# Substitutions in a nanobody designed against ribosomal silencing factor RsfS

Target, RsfS from Candidatus Tectomicrobia: MLSIEEKTRICALAADSRKANGILVLDVGPLSSIADRFLICSGSSDRQVRAIADAIREELSKQGEKPLAVEGYDQGTWILIDCADLILHVFDDETREFYNLEHLWHQAAKIDVAGLSPAPVAGG

Starting nanobody, numbered sequentially along the chain: EVQLVESGGGLVQAGDSLRLSCTASGRTRGIYGMAWFRQAPGKEREFVSVINLISGRTDYADSVRGRFSISADSAKNTVYLQMNSLKPEDTAVYYCAVDRSSMTTVSRELEKYDHWGQGTQVTVSS

Predicted starting complex, target first:
Amino acid sequence: MLSIEEKTRICALAADSRKANGILVLDVGPLSSIADRFLICSGSSDRQVRAIADAIREELSKQGEKPLAVEGYDQGTWILIDCADLILHVFDDETREFYNLEHLWHQAAKIDVAGLSPAPVAGG
Amino acid sequence: EVQLVESGGGLVQAGDSLRLSCTASGRTRGIYGMAWFRQAPGKEREFVSVINLISGRTDYADSVRGRFSISADSAKNTVYLQMNSLKPEDTAVYYCAVDRSSMTTVSRELEKYDHWGQGTQVTVSS
Repeated sequence: MLSIEEKTRICALAADSRKANGILVLDVGPLSSIADRFLICSGSSDRQVRAIADAIREELSKQGEKPLAVEGYDQGTWILIDCADLILHVFDDETREFYNLEHLWHQAAKIDVAGLSPAPVAGG
Repeated sequence: EVQLVESGGGLVQAGDSLRLSCTASGRTRGIYGMAWFRQAPGKEREFVSVINLISGRTDYADSVRGRFSISADSAKNTVYLQMNSLKPEDTAVYYCAVDRSSMTTVSRELEKYDHWGQGTQVTVSS
């Protein structure tokens, strides 16, 4: 079984490979028993959102990991992938802003993921 | 197995307030929603309120909207139902239930809830 650190890295890099926006990892374990971590990211279209989710699921499958549940794939506006200790949230940009899970879970510490490039907002 | 324990019920007079609690223990991973239902003698179990533990979305039965408020303390695996301005028609056994299938939204449908508490009695006298 993958450790939470390995699972987080694999999913974050998979999302990055499909150019996901604003990959954010939150340590929600101290705040909730639903999971240890959330990974939140977004895409600019429903096709990109689904492609990000596909990449995540494909990379997890290569490691023998199967999600407990997936919801929202067909709509492509909020795909939730429950991997037990890690829950992936792949939004389109508008839906991400609307639900604003980052604000709801603002007390969670942010986790840096090794191997990801710094956010290129100002330098990009 | 998940275990659900309700508390906070009792006998009160119309106009009073009560706060119910439901604490989940055991297999709590994968619980996306927690809800309150109630059942008066001779009636079917009916939806009262629900909260999604990921998004914080809530819903209320029309009969309690504005009087009841649901909240969660996710660190304690506990959901609360604050019941204000209680009426005799609120008299019922109140049950806590969990939803493991409605991941991003909330549901009023009984069949979405796969585990239930034993219930706590609320009695509101005139």

Every structure and binding effect described here is predicted by computation, not measured.

## 1. Positions 29 and 102

Changing nanobody arginine 29 to aspartate and serine 102 to asparagine gives a large predicted loss. In the parent sequence, here the starting nanobody, Arg29 of CDR1 forms a salt bridge with target Asp36, hydrogen-bonds to the backbone of Ser33 and Ala84, and lies against Ile34 and Ala35. Ser102 of CDR3 only grazes target Glu71. The candidate cannot be placed reliably on RsfS, so repulsion between the aspartates is only a plausible explanation.

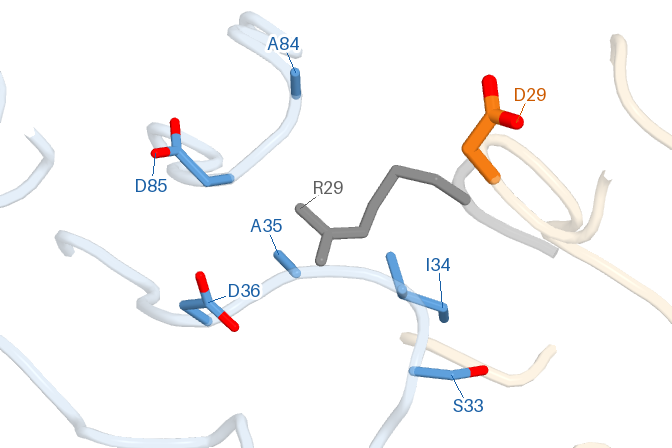
Arginine 29 to aspartate, with the old side chain gray, the new one orange and target residues, including Ser33 and Asp36, blue. Dashes in these pictures mark polar contacts in a single prediction; only those that persist from model to model count as bonds in the text.

## 2. Positions 53, 104 and 105

Leucine 53 to proline, threonine 104 to tryptophan and threonine 105 to glutamate are together predicted to impair binding severely. In the parent CDR3, Thr104 rests on target Trp78 and Leu80 and makes a backbone hydrogen bond to Glu71, while Thr105 has no stable contact. Leu53 of CDR2 brushes target Trp105. No dependable complex emerges; tryptophan may be too bulky, or proline may distort CDR2.

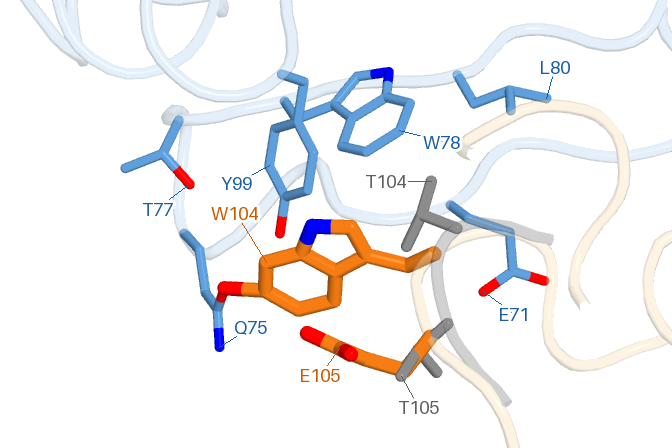
Threonine 104 to tryptophan and threonine 105 to glutamate, with target Glu71, Trp78 and Leu80.

## 3. Positions 55 and 56

With serine 55 to aspartate and glycine 56 to methionine in CDR2, computed binding is essentially unchanged. Asp55 meets target Trp78 as serine did, and Met56 turns a marginal approach to target Leu104 into packing. Nanobody Ile54, however, loses contact with target Phe38, which may offset the addition. Neither substitution is retained.

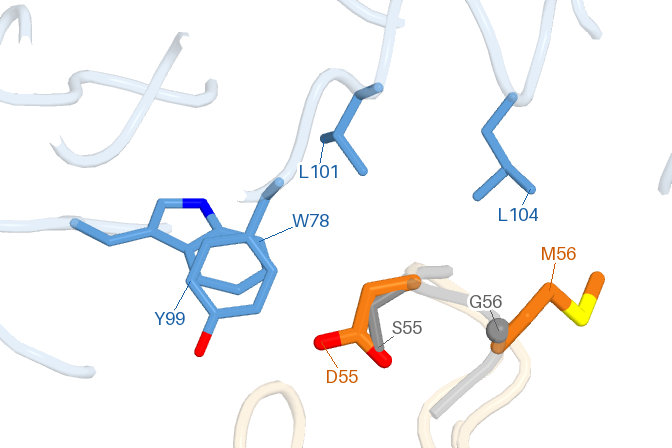
Serine 55 to aspartate and glycine 56 to methionine, with target Trp78 and Leu104.

## 4. Positions 54 and 104

The candidate carrying isoleucine 54 to tryptophan and threonine 104 to phenylalanine scores far below the parent sequence. Nanobody Ile54 originally fits against target Ile34 and Phe38, with its backbone hydrogen-bonded to Trp105. Both positions face hydrophobic surfaces, but aromatic rings may exceed the available space. The new complex is too uncertain to confirm this.

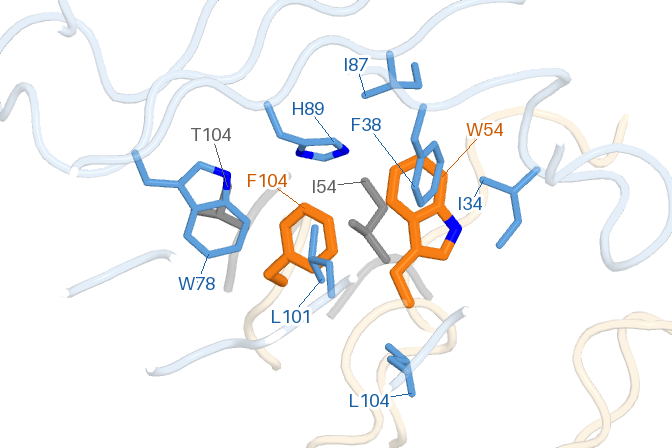
Isoleucine 54 to tryptophan and threonine 104 to phenylalanine, with target Ile34, Phe38 and Trp78.

## 5. Position 29

For arginine 29 to isoleucine alone, the predicted effect is strongly negative, and no reliable binding mode remains. Isoleucine offers nonpolar surface but can neither pair with target Asp36 nor donate side-chain hydrogen bonds to the nearby backbone. This suggests that arginine's charged tip helps anchor the nanobody.

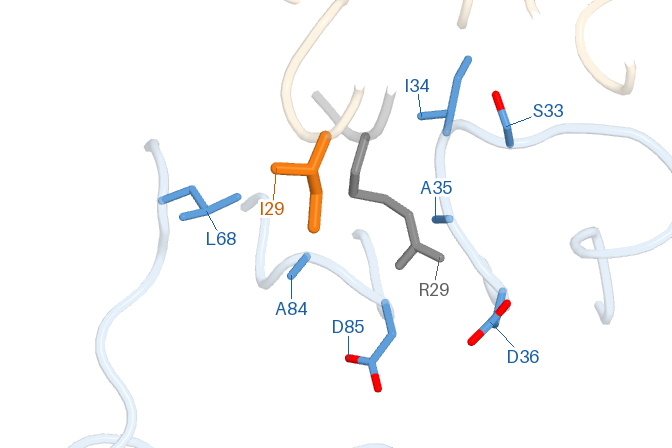
Arginine 29 to isoleucine, with target Ser33, Asp36 and Ala84.

## 6. Positions 103, 104 and 110

Methionine 103 to proline, threonine 104 to isoleucine and leucine 110 to proline, all in CDR3, are predicted to improve binding. Pro103 keeps methionine's packing against target Glu71 and Leu80, but gives up Ala69, Val70 and a backbone hydrogen bond to Glu71. Ile104 preserves threonine's interactions and adds packing against target Glu71. Position 110 makes no lasting contact in either form.

Elsewhere, nanobody Arg29 and Arg57 lose their hydrogen bonds to target Ala84 and Tyr99, respectively. A more hydrophobic residue 104 or a stiffer loop may outweigh these losses, although no substitution is isolated. This candidate becomes the parent sequence.

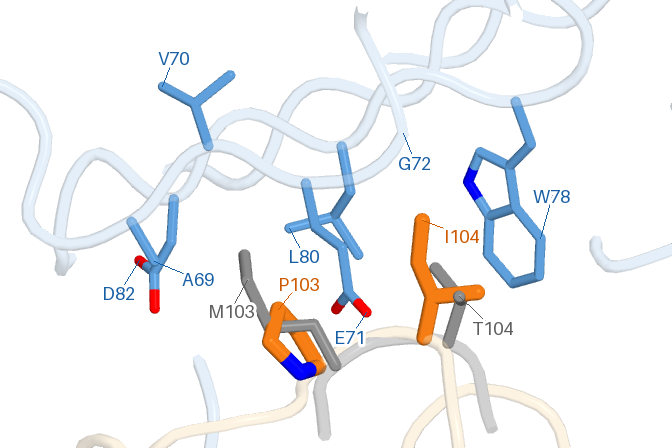
Methionine 103 to proline and threonine 104 to isoleucine, with target Glu71, Trp78 and Leu80.

## 7. Positions 29, 53 and 103

After arginine 29 to phenylalanine, leucine 53 to isoleucine and proline 103 to lysine, computed binding goes down sharply. Lys103 adds salt bridges to target Glu71 and Asp82, and Ile53 reaches target Ile34. However, Phe29 only skims target Ser33 and Ile34, with no bridge to Asp36, and nanobody Tyr32 loses its packing against target Asp82. The new charge pairs apparently cannot replace the arginine anchor.

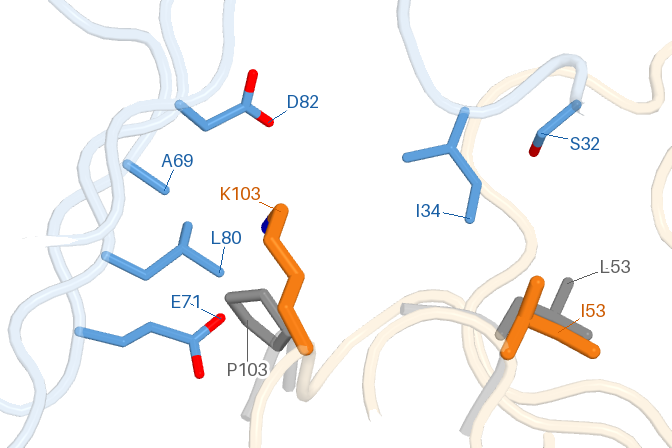
Proline 103 to lysine and leucine 53 to isoleucine, with target Ile34, Glu71 and Asp82.

## 8. Position 32

Tyrosine 32 to histidine in CDR1 produces a large predicted loss on its own. Tyrosine lies against target Ile34 and Asp82 and hydrogen-bonds to the latter, whereas histidine scarcely reaches Asp82. Nanobody Arg29 also loses contact with target Ile34. The shorter side chain probably cannot span the distance covered by tyrosine's ring and hydroxyl.

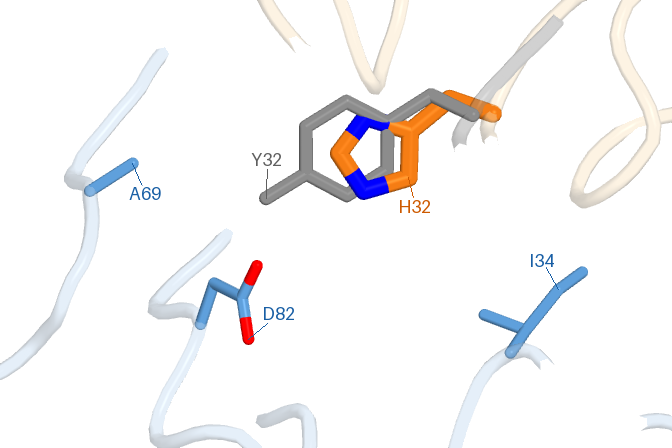
Tyrosine 32 to histidine, with target Ile34, Ala69 and Asp82.

## 9. Positions 28, 54 and 57

Combining threonine 28 to valine, isoleucine 54 to valine and arginine 57 to tyrosine has a negative predicted effect. Lacking a hydroxyl, Val28 of CDR1 trades a hydrogen bond to target Ser33 for simple packing. In CDR2, Tyr57 loses arginine's contact with target Tyr99, while the smaller Val54 keeps isoleucine's partners. Any of these changes could contribute.

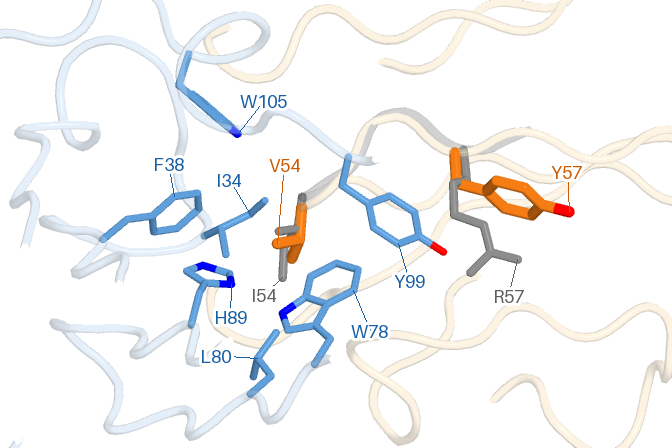
Isoleucine 54 to valine and arginine 57 to tyrosine, with target Ile34, Phe38 and Tyr99.

## 10. Positions 56 and 101

Glycine 56 to methionine with serine 101 to arginine yields a predicted gain, and both enter the parent sequence. Met56 again settles against target Leu104, a suitable hydrophobic partner, and nanobody Tyr32 and Pro103 gain contact with target Ala69. Position 101 of CDR3 has no persistent contact before or after. Because Met56 also appears in the neutral candidate 3, either Asp55 masks its benefit there or Arg101 may help indirectly here.

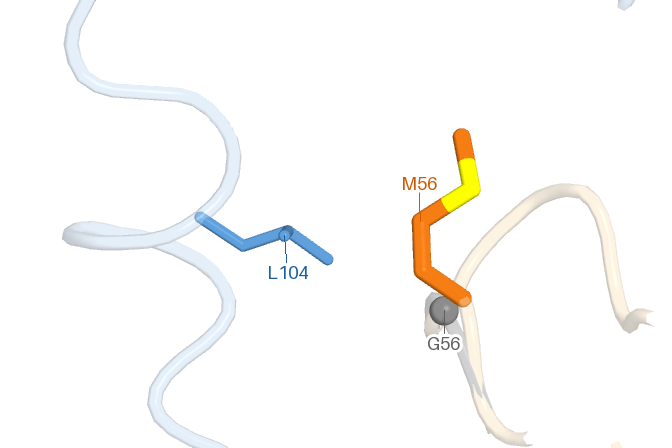
Glycine 56 to methionine, with target Leu104.

## 11. Positions 29, 53 and 102

Arginine 29 to lysine, leucine 53 to glycine and serine 102 to alanine together score far below the parent sequence. Lys29 retains the salt bridge to target Asp36 but loses the hydrogen bond to the Ser33 backbone and the packing against Ile34 and Ala35. Nanobody positions 53 and 102 remain peripheral. Positive charge alone seems insufficient at position 29, although glycine may also loosen CDR2.

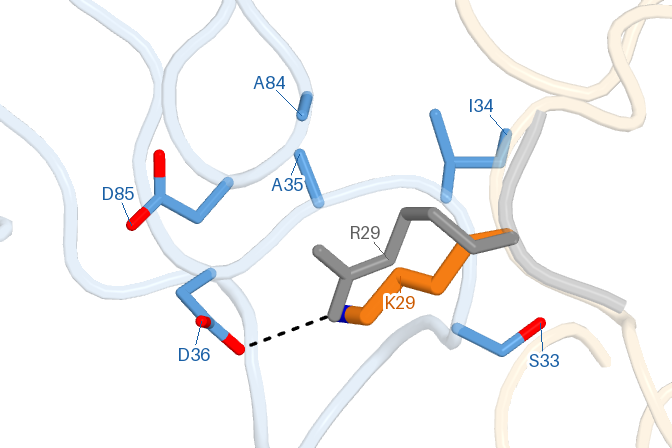
Arginine 29 to lysine, with target Ser33, Ile34, Ala35 and Asp36.

## 12. Positions 53 and 103

Leucine 53 to proline and proline 103 to leucine are predicted to impair binding greatly. The parent's Pro103 sits against target Ala69, Glu71 and Leu80, whereas the candidate has no well-defined position on RsfS. Pro53 is shared with candidate 2, hinting at a backbone penalty, but it is not isolated in either case.

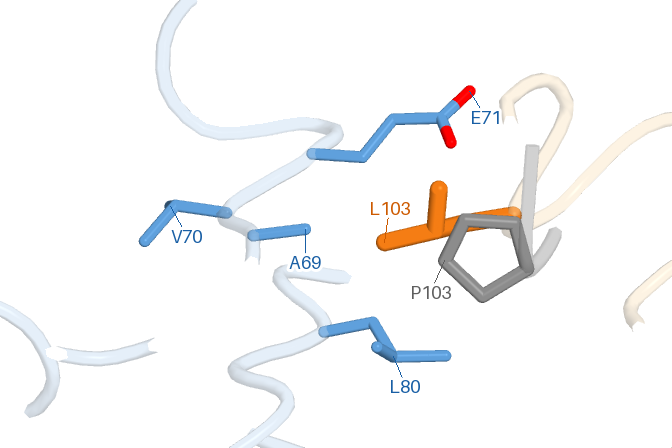
Proline 103 to leucine, with target Ala69, Glu71 and Leu80.

## 13. Positions 54 and 103

With isoleucine 54 to aspartate and proline 103 to isoleucine, computed binding goes down steeply, leaving no trustworthy complex. Aspartate would put a charge against target Ile34 and Phe38, probably a costly place to shed water. Replacing the proline may also relax CDR3 beside target Glu71 and Leu80.

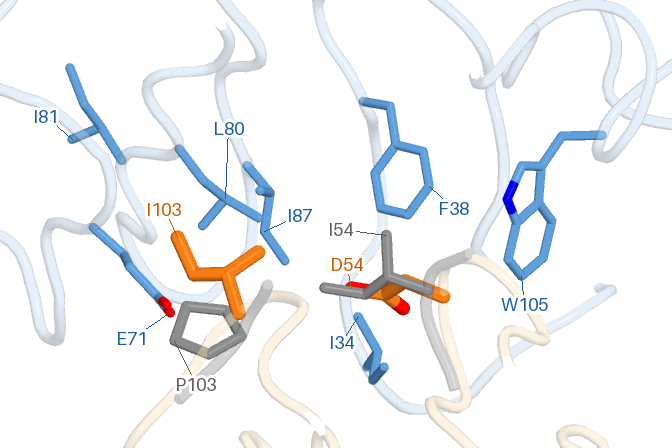
Isoleucine 54 to aspartate and proline 103 to isoleucine, overlaid on the parent's pose, with target Ile34, Phe38 and Leu80.

## 14. Positions 28 and 32

Changing threonine 28 to serine and tyrosine 32 to asparagine has a strongly negative predicted effect, and the binding geometry becomes uncertain. In this parent, Thr28 only brushes target Ser33, while Tyr32 contacts target Ala69 and hydrogen-bonds to Asp82. Given candidate 8, shortening residue 32 is the likelier cause.

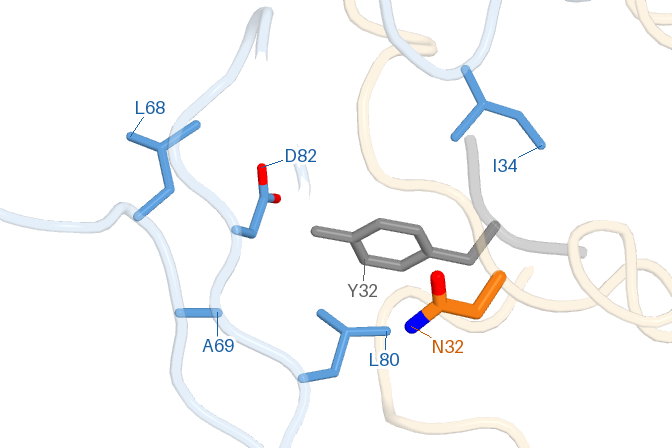
Tyrosine 32 to asparagine, with target Ile34, Ala69 and Asp82.

## 15. Positions 30, 54 and 55

Glycine 30 to phenylalanine, isoleucine 54 to leucine and serine 55 to methionine bring a large predicted loss. The parent's Gly30 lies at the edge of target Ile34, and its Ser55 lightly meets target Trp78, Leu101 and Leu104. Larger residues might crowd these sites, and leucine's different branching might fit target Phe38 poorly. Without a credible complex, these possibilities remain unresolved.

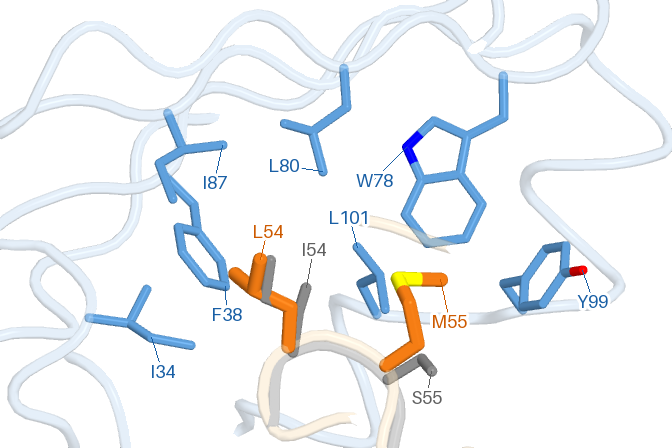
Isoleucine 54 to leucine and serine 55 to methionine, overlaid on the parent's pose, with target Ile34, Phe38 and Trp78.

## 16. Positions 29, 32 and 53

The candidate with arginine 29 to tyrosine, tyrosine 32 to glutamate and leucine 53 to asparagine scores far below the parent sequence and cannot be positioned with confidence. It removes the side chains that engage target Asp36 and Asp82, and would set a negative charge near the latter. These changes probably matter more than the faint contact of nanobody Leu53 with target Trp105.

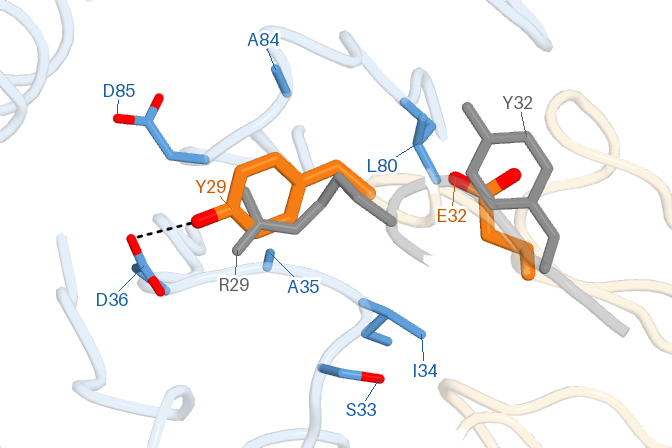
Arginine 29 to tyrosine and tyrosine 32 to glutamate, with target Ser33, Ile34 and Asp36.

## 17. Position 52

With asparagine 52 to lysine in CDR2, computed binding goes up, and the substitution is kept. Neither side chain contacts RsfS consistently. Elsewhere, nanobody Thr28 regains its hydrogen bond to target Ser33, and nanobody Ile54 reaches target His89. The loops may shift subtly, but direct contacts do not explain the gain.

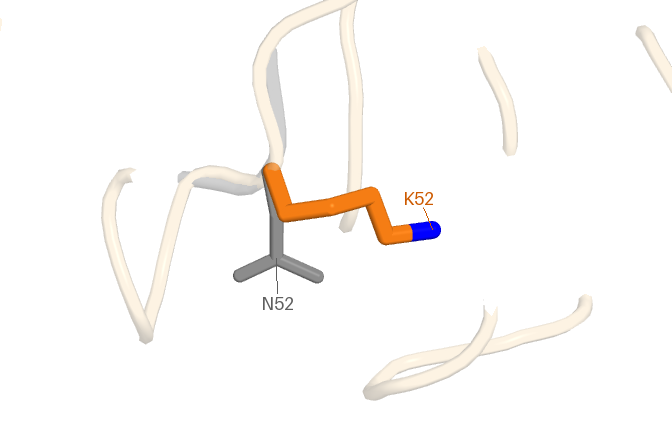
Asparagine 52 to lysine, with no target residue close enough to be drawn.

## Final design and target preferences

Candidate 17 is the best design overall, with predicted binding far above that of the starting nanobody. It carries Lys52, Met56, Arg101, Pro103, Ile104 and Pro110, and its interface is modelled with confidence.

Final sequence: EVQLVESGGGLVQAGDSLRLSCTASGRTRGIYGMAWFRQAPGKEREFVSVIKLISMRTDYADSVRGRFSISADSAKNTVYLQMNSLKPEDTAVYYCAVDRRSPITVSREPEKYDHWGQGTQVTVSS

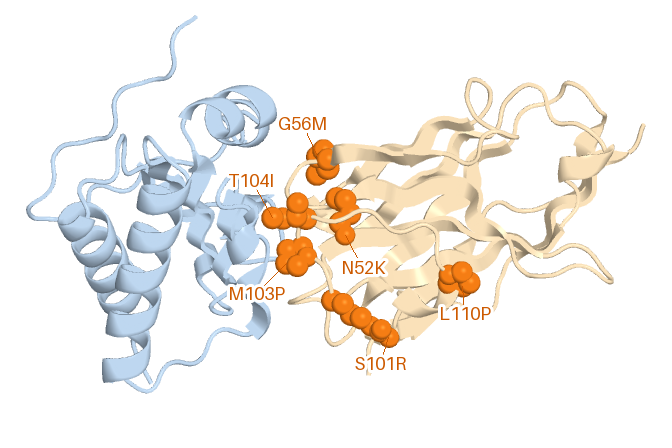
The final complex, with RsfS pale blue, the nanobody pale orange and side chains that differ from the start as orange spheres.

The predictions favor a binder that combines polar anchors with closely fitted hydrophobic packing. The clearest preferences are in CDR1: arginine at position 29 to engage target Asp36 and the Ser33 backbone, and tyrosine at 32 to reach target Asp82. Nanobody Thr28 and framework residues Ser74, Ala75 and Asn77 also hold the target loop from Leu31 to Ser33.

Evidence for the remaining contacts comes from combined substitutions. In CDR2, it favors isoleucine at 54 against target Ile34, Phe38, His89 and Leu101, and methionine at 56 against target Leu104, with Ser55 and Arg57 meeting target Trp78 and Tyr99. In CDR3, it favors Pro103 and Ile104 over target Glu71, Trp78 and Leu80, with nanobody Ile104 and Thr105 hydrogen-bonded to Glu71.

The predictions disfavor replacing nanobody Arg29 or Tyr32. Charge or aromatic bulk at 54, aromatic rings at 104 and proline at 53 also appear only in candidates with large predicted losses.